# Substitutions in a minibinder against alpha-ribazole phosphatase

The target is a bacterial alpha-ribazole phosphatase.

Target sequence: MKLYFIRHTAVDVAQGVCYGWSDVGLKESFKDEANTVFEQIEAIKFDQVYTSPLSRCTKLANYCGYANAIVDGRLKELNFGDWEMQKWDDIQDPNLQNFYNDWLNIAATNGESFADLYKRFVEFINTLPTNIEKAAIFTHGGIINCGRVYAGVTTVANMFNHTPSYGSVTVLDIFPNLDLNKG

Starting binder sequence: MTEDEKVKAGLENVLSLIEGFAKGKTDKTFDELVMAIIATAAAVAPYSSKEDTETFNTALKLFKRMADPEKLEKSYLKAKKALEEQIGKL

Predicted complex (target, then binder):
């Protein structure tokens, strides 16, 4: 099946502030960015549309005409837990260095590791109906990178060098149940 | 690539990410750059000397300070100097 991963538009968060699960607002450029997203997808007939429950994703889905998109909490960004809404430079948690050394396996304090994020992404993929040809997924940079790794178009080592931009549409060929053992 | 060439490429990638931010020539968010620096350092960690690892850690610490416009130029110049000096050893 072809999955169309749509990253939300630019957020209204102070530079240097860590966020993931926090429900942050959007910049005033939302309408212009959302029109650009709509132009990329308006001619595509999707069998299903999914969205992260976070408002930056649901607002974009609604704007594009998908007010009835299926909300799935597994499509949320990485949970940075206790670090959320703090400047990266102000975080004094001793666990921060452990996360830097092994972010794949070490979770943010009261949050998630990349392995936790990838696990819930794979669970989401494995619940998709097998008769879907095309689906839209309104989500976040971290989830899109999980999809890119799953599809074999990037590696864990390289994925952050080329995280898709705000308002991007990333098209991936995804095969549910074929990657259950490819972790 | 040799182990030193892998580490050198990693240090050069971090310098490029930090420089792009400092000059307003990046399409990446601050959080994406933090994660890109972390992921770059982790990818070359098996080949990194103690000095290489300390340079990556110093670069990340200085990058986090660059979120403050008042600290941006000073922190960038320090990070650039540290990265270029270590690159020059490889």
């Amino acid at each position: 099946m072809k999955l169309y991963f749509i990253r939300h538009t630019a957020v209204d968060v102070a530079q240097g502030v860590c966020y993931g699960w926090s429900d942050v607002g959007l910049k005033e450029s939302f309408k212009d960015e959302a029109n650009t997203v709509f132009e990329q997808i308006e001619a595509i007939k999707f069998d299903q549309v999914y969205t992260s429950p976070l408002s930056r994703c649901t607002k974009l889905a609604n704007y594009c005409g998908y007010a009835n998109a299926i909300v799935d909490g597994r499509l949320k960004e990485l949970n940075f837990g206790d670090w959320e809404m703090q400047k990266w430079d102000d975080i004094q948690d001793p666990n921060l260095q452990n996360f830097y050394n092994d972010w794949l396996n070490i979770a943010a304090t009261n949050g998630e590791s990349f392995a936790d994020l990838y696990k819930r992404f794979v669970e989401f993929i494995n619940t998709l109906p097998t008769n879907i040809e095309k689906a839209a997924i309104f989500t976040h940079g971290g989830i899109i990178n999980c999809g890119r790794v799953y599809a074999g178009v990037t590696t864990v080592a390289n994925m952050f060098n080329h995280t898709p931009s705000y308002g991007s549409v990333t098209v991936l060929d995804i095969f549910p149940n074929l990657d259950l053992n490819k972790g | 690539m040799t182990e030193d060439e892998k580490v050198k490429a990693g240090l050069e990638n971090v310098l490029s990410l930090i420089e792009g931010f400092a000059k307003g020539k990046t399409d990446k968010t601050f959080d994406e750059l933090v994660m890109a620096i972390i992921a770059t350092a982790a990818a070359v960690a098996p080949y990194s000397s103690k000095e290489d690892t300390e340079t990556f850690n110093t670069a990340l610490k200085l990058f986090k300070r660059m979120a403050d416009p008042e600290k941006l130029e000073k922190s960038y110049l320090k990070a650039k100097k540290a990265l270029e000096e270590q690159i020059g050893k490889l």

Every structure and outcome here is a computed prediction, and no binding has been measured.

## Candidate 1: p.Lys23Asn

What happens when a lysine in the binder's first helix becomes a shorter, neutral asparagine?

Result: A predicted gain, and the substitution is kept. Neither side chain makes a lasting contact with the target, so the contacts do not explain the improvement.

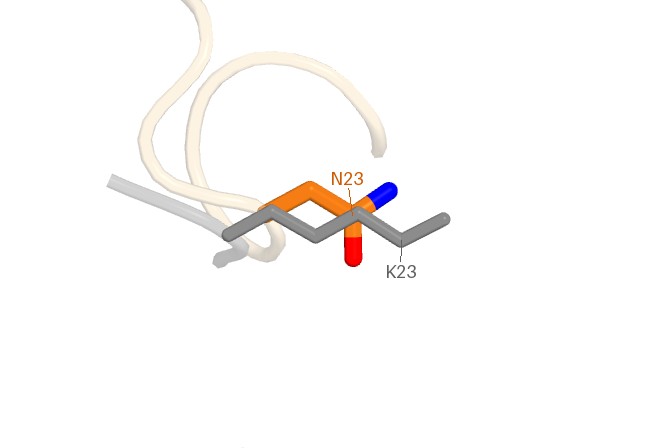
Close-up of p.Lys23Asn, with the old side chain gray and the new one orange; target residues, blue in other close-ups, are too distant to appear. The close-ups each come from a single predicted structure, whose polar contacts are dashed; some don't hold up in repeat predictions, and the text doesn't count them.

## Candidate 2: p.Val34Ile

Does one extra carbon matter at position 34, in the binder's second helix?

Result: The modelled interface improves, and Ile34 is carried forward. Both valine and isoleucine rest against the target's Trp88. Isoleucine keeps valine's branching near the backbone but reaches farther, so it probably covers the broad tryptophan ring more fully.

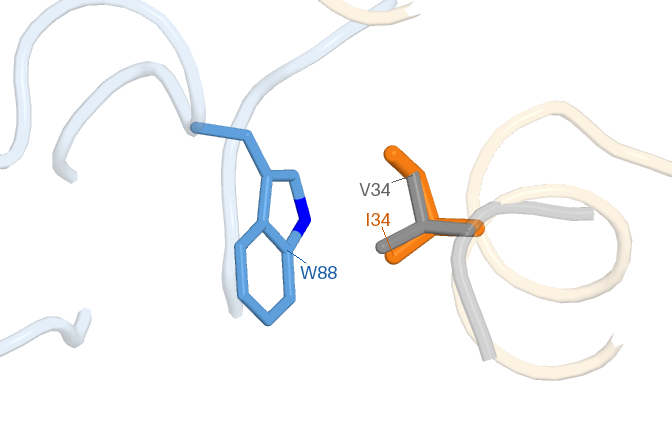
The p.Val34Ile substitution beside the target's Trp88.

## Candidate 3: p.Glu32Asp + p.Ala42Arg

What if the second helix receives a shorter acid at position 32 and a long, positive side chain at 42?

Result: This candidate is predicted to bind more tightly, and both substitutions stay. Binder Asp32 preserves the glutamate's salt bridge to target Arg7 and its packing against target Thr163. Where the alanine only grazed the target, binder Arg42 lies along target Asp102, Trp103 and Leu104, pairing its charge with Asp102.

Elsewhere, binder Ile38 picks up target Phe99, while binder Ala67 loses a backbone hydrogen bond to target Gln15. The longer reach at 42 is a plausible source of the gain, but neither substitution is tested alone.

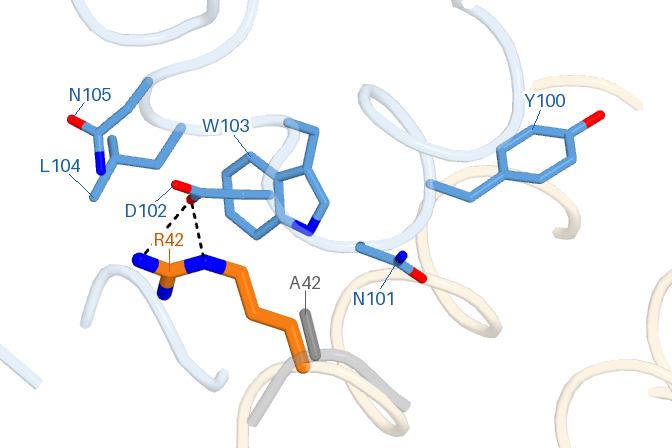
The p.Ala42Arg substitution with target residues Tyr100 through Asn105.

## Candidate 4: p.Ile34Pro + p.Ala43Thr

How does the second helix respond to proline at 34 together with threonine at 43?

Result: A large predicted loss, and both are discarded. Previously, binder Ile34 leaned on target Trp88 and binder Ala43 skimmed target Ala157; now the binder cannot be placed reliably. Proline lacks the backbone hydrogen-bond donor that a helix uses, making it the likelier culprit, though threonine may contribute.

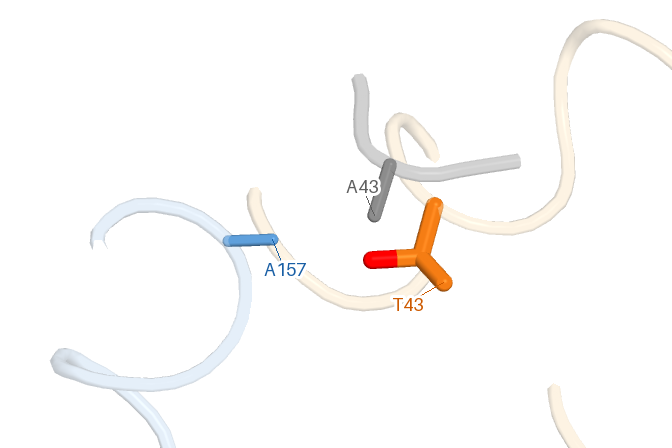
The p.Ala43Thr substitution near the target's Ala157.

## Candidate 5: p.Ala39Ser

What does a hydroxyl group do at position 39 of the second helix?

Result: The prediction is essentially unchanged, so alanine stays. Serine sits against target Trp103 and Phe160 as alanine does, and adds a hydrogen bond to the backbone of target Ala157. Meanwhile, binder Asn13 loses its hydrogen bond to target Asn161, and binder Ala36 leaves target Phe160. These changes may simply cancel.

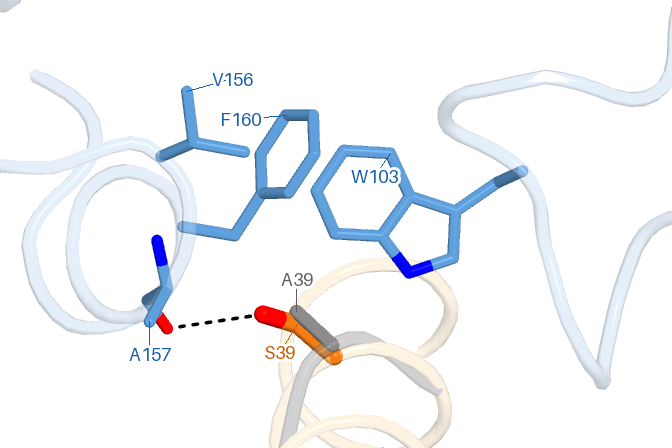
The p.Ala39Ser substitution among target Trp103, Val156, Ala157 and Phe160.

## Candidate 6: p.Ile34Leu + p.Lys64Arg

What comes of two conservative exchanges, one in the second helix and one in the third?

Result: The modelled interface deteriorates, and neither is kept. Binder Leu34 still meets target Trp88. Binder Arg64 retains the lysine's contacts with target Trp88 and Asp89 and its hydrogen bond to target Tyr100, and now also packs against that tyrosine.

Binder Ala67 regains its backbone bond to target Gln15, but binder Asn13, Phe30 and Met35 lose their contacts with target Asn161, Trp88 and Trp103, respectively. Similar chemistry in a different shape seems to disturb the wider fit, although the blame cannot be assigned to either substitution.

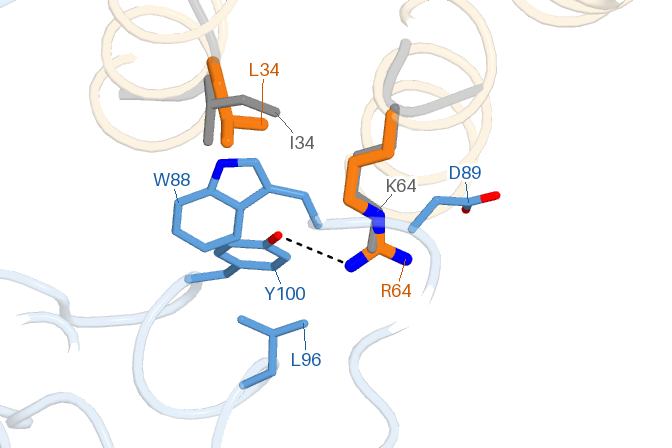
The p.Ile34Leu + p.Lys64Arg pair with target Trp88, Asp89, Leu96 and Tyr100.

## Candidate 7: p.Arg42Tyr

What changes when an uncharged aromatic side chain replaces the arginine in the second helix?

Result: Predicted binding holds about level, and Arg42 remains. Tyrosine covers the same target residues, Asp102, Trp103 and Leu104, without the salt bridge. Binder Thr40 gains a hydrogen bond to target Asn161, while binder Met35 and Ala36 part from target Trp103 and Phe160, respectively. Covering this target loop may therefore matter more than pairing with its charge.

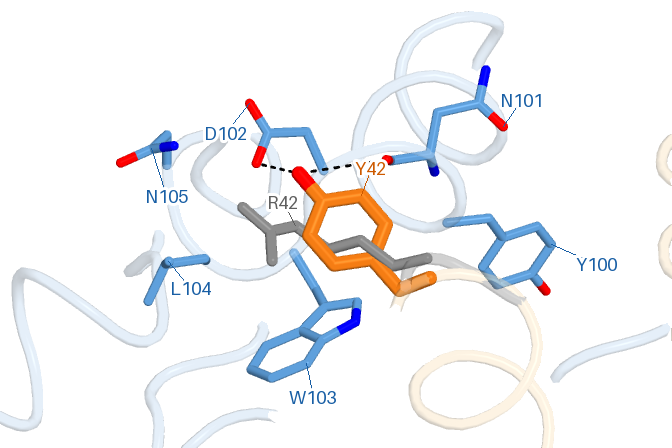
The p.Arg42Tyr substitution alongside target residues Tyr100 through Asn105.

## Candidate 8: p.Ile38Gly

What follows if position 38, within the second helix, gives up its side chain?

Result: The candidate is a far poorer predicted binder, so isoleucine stays. Binder Ile38 nestles against target Phe99, Tyr100 and Trp103, whereas glycine scarcely reaches the latter two. Hydrogen bonds from binder Asn13 to target Asn161 and from binder Lys64 to target Tyr100 also disappear. Glycine probably leaves a hollow against the aromatic rings, and its flexibility may weaken the helix.

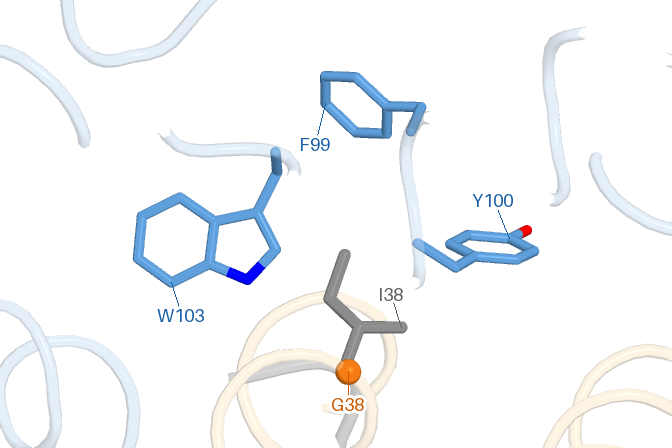
The p.Ile38Gly substitution facing target Phe99, Tyr100 and Trp103.

## Candidate 9: p.Asp31Phe

How does a hydrophobic ring fare in place of an acid early in the second helix?

Result: The design is predicted to bind much more weakly, and Asp31 is retained. The aspartate's hydrogen bond to target Trp88 gives way to packing against target Phe80, Trp88, Phe99, Trp103 and Phe160, and the whole binder shifts.

Binder Asp27 now meets target Ser165 and Tyr166, and binder Ile34 reaches target Tyr100. However, binder Asn13 and Lys28 lose their hydrogen bonds to target Asn161, and binder Thr29 leaves target Tyr166. The ring apparently finds room only by displacing the rest of the interface.

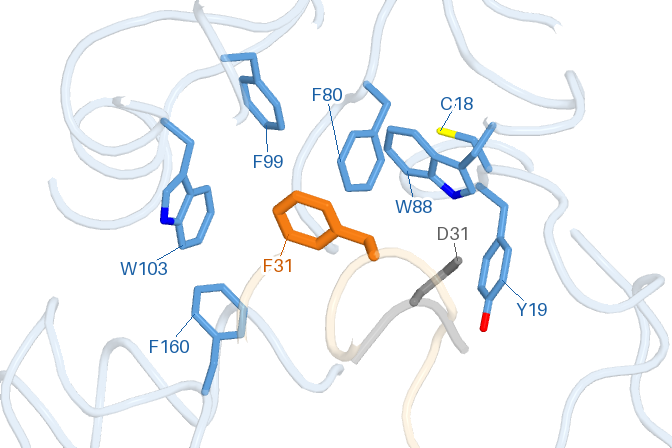
The p.Asp31Phe substitution amid target residues including Phe80, Trp88, Phe99, Trp103 and Phe160.

## Candidate 10: p.Ala43Phe

And what does phenylalanine do farther along that helix, at position 43?

Result: A predicted loss, which leaves alanine in place. Alanine only brushes target Ala157, while the ring presses against target Trp103, Val156 and Ala157. These added contacts do not explain the decline, though the bulk may be awkward to accommodate.

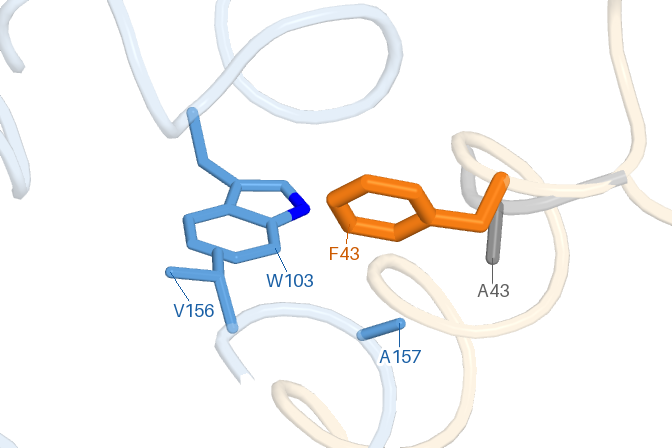
The p.Ala43Phe substitution next to target Trp103, Val156 and Ala157.

## Candidate 11: p.Ala36Phe

How does the same exchange play out at position 36 of the second helix?

Result: The modelled interface deteriorates sharply, and the substitution is dropped. Binder Ala36 sits directly against target Phe160, and with phenylalanine no dependable arrangement of the complex emerges. The likely reason is that a gap suited to a methyl group cannot hold a ring.

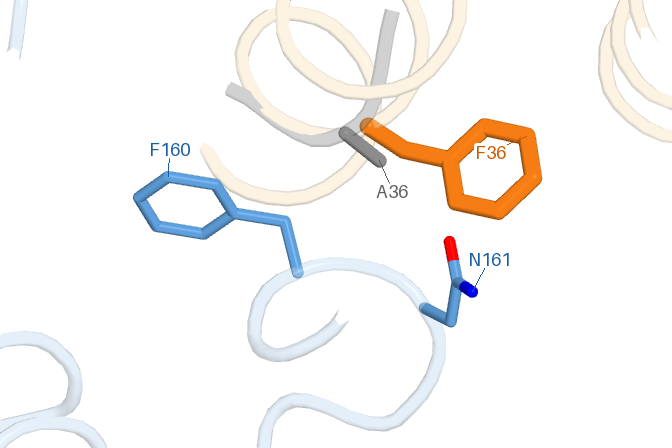
The p.Ala36Phe substitution with target Phe160 and Asn161.

## Candidate 12: p.Phe21Asp

What is the effect of trading a ring in the first helix for a small acid?

Result: There is no appreciable predicted change, and the best design so far keeps Phe21. The ring rests on target Gln15, which aspartate hardly reaches. That contact therefore seems to contribute little.

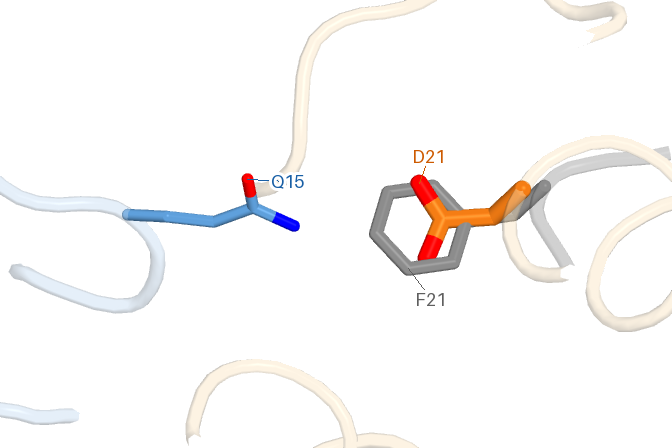
The p.Phe21Asp substitution near the target's Gln15.

## Candidate 13: p.Asp32Asn

What if position 32 in the second helix keeps its size but loses its charge?

Result: The predicted loss is large, so aspartate stays. Binder Asp32 forms a salt bridge with target Arg7 and touches target Thr163; with asparagine, the binder's placement becomes uncertain. Glutamate also makes that bridge despite its greater length, which points to negative charge as the key property.

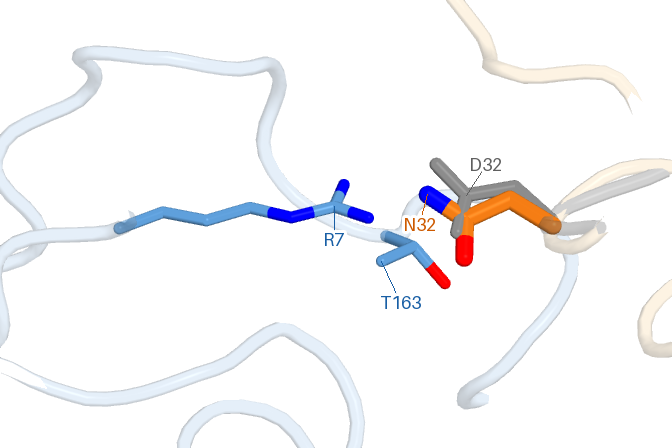
The p.Asp32Asn variant laid onto the earlier design's pose, with target Arg7 and Thr163.

## Candidate 14: p.Asn57Gln + p.Gly88Ala

Do a longer amide in the binder's third helix and an added methyl group in its fourth make a difference?

Result: The candidate is about even with the best design so far, and neither substitution is adopted. Binder Asn57 hydrogen-bonds to target Gln97, whereas glutamine makes only glancing contact. Binder position 88 has no persistent target contact with either residue. The hydrogen bond appears dispensable, unless the alanine compensates for it.

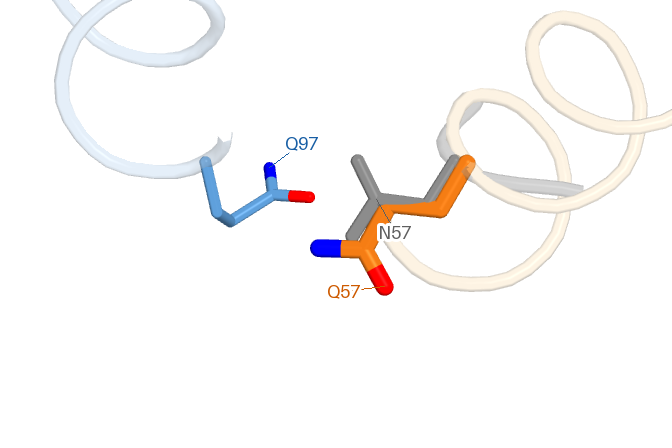
The p.Asn57Gln substitution beside the target's Gln97.

## Candidate 15: p.Asp32Ser + p.Ile34Val

What happens when the second helix takes serine at 32 and returns to valine at 34?

Result: This is a much poorer predicted binder, and both substitutions are set aside. Binder Asp32 had paired with target Arg7 and binder Ile34 had met target Trp88, but the new complex is too uncertain for contacts to be read. Valine supported a defined interface in the starting design, and removing the charge at 32 was damaging on its own, so serine is the stronger suspect.

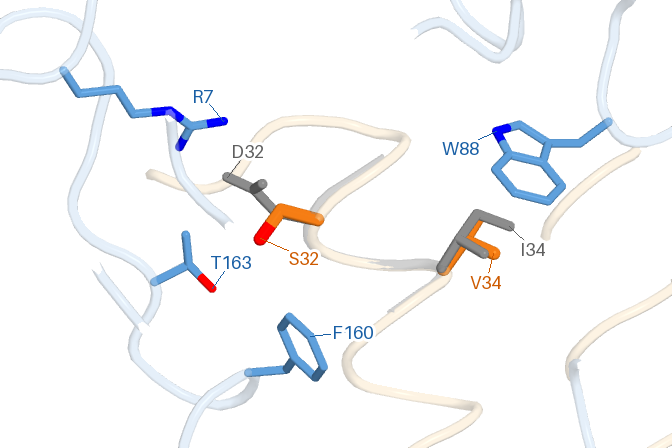
The p.Asp32Ser + p.Ile34Val variant laid onto the earlier design's pose, with target Arg7, Trp88, Phe160 and Thr163.

## The final design

The best design overall is candidate 3, carrying p.Lys23Asn + p.Glu32Asp + p.Val34Ile + p.Ala42Arg. It is a far better predicted binder than the starting design, and its interface is modelled with confidence.

Final binder sequence: MTEDEKVKAGLENVLSLIEGFANGKTDKTFDDLIMAIIATARAVAPYSSKEDTETFNTALKLFKRMADPEKLEKSYLKAKKALEEQIGKL

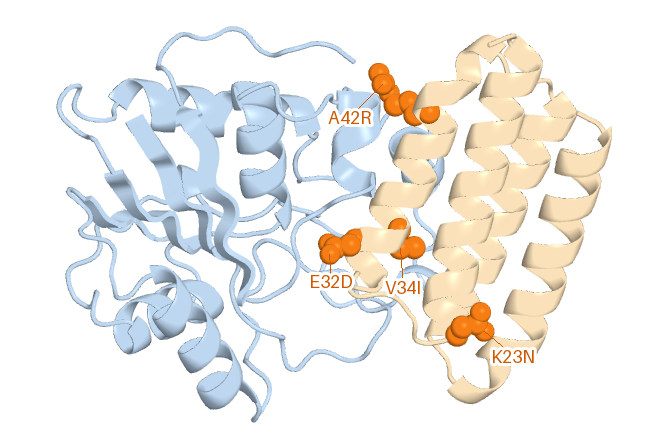
The whole final complex, with the target pale blue, the binder pale orange and side chains that differ from the start as orange spheres.

## What does this target want from a binder?

The predictions favor an interface carried by the binder's second helix, laid across the target's aromatic Trp88, Phe99, Tyr100, Trp103 and Phe160. Isoleucine suits binder positions 34 and 38, with binder Phe30 and Met35 packing alongside. Position 32 calls for a negative charge facing target Arg7, and position 31 does far better with a hydrogen-bonding aspartate than with phenylalanine.

Small side chains suit binder positions 36, 39 and 43, while at 42 either arginine or tyrosine can cover the target loop around Trp103. Binder positions 21 and 57 appear more forgiving.

The predictions argue against neutralizing position 32, stripping the side chain from 38, or placing phenylalanine at 31, 36 or 43, and probably against proline within the second helix. They also disfavor leucine at 34 combined with arginine at 64. Added local contacts do not guarantee a predicted gain, so each substitution is best judged by the fit of the whole interface.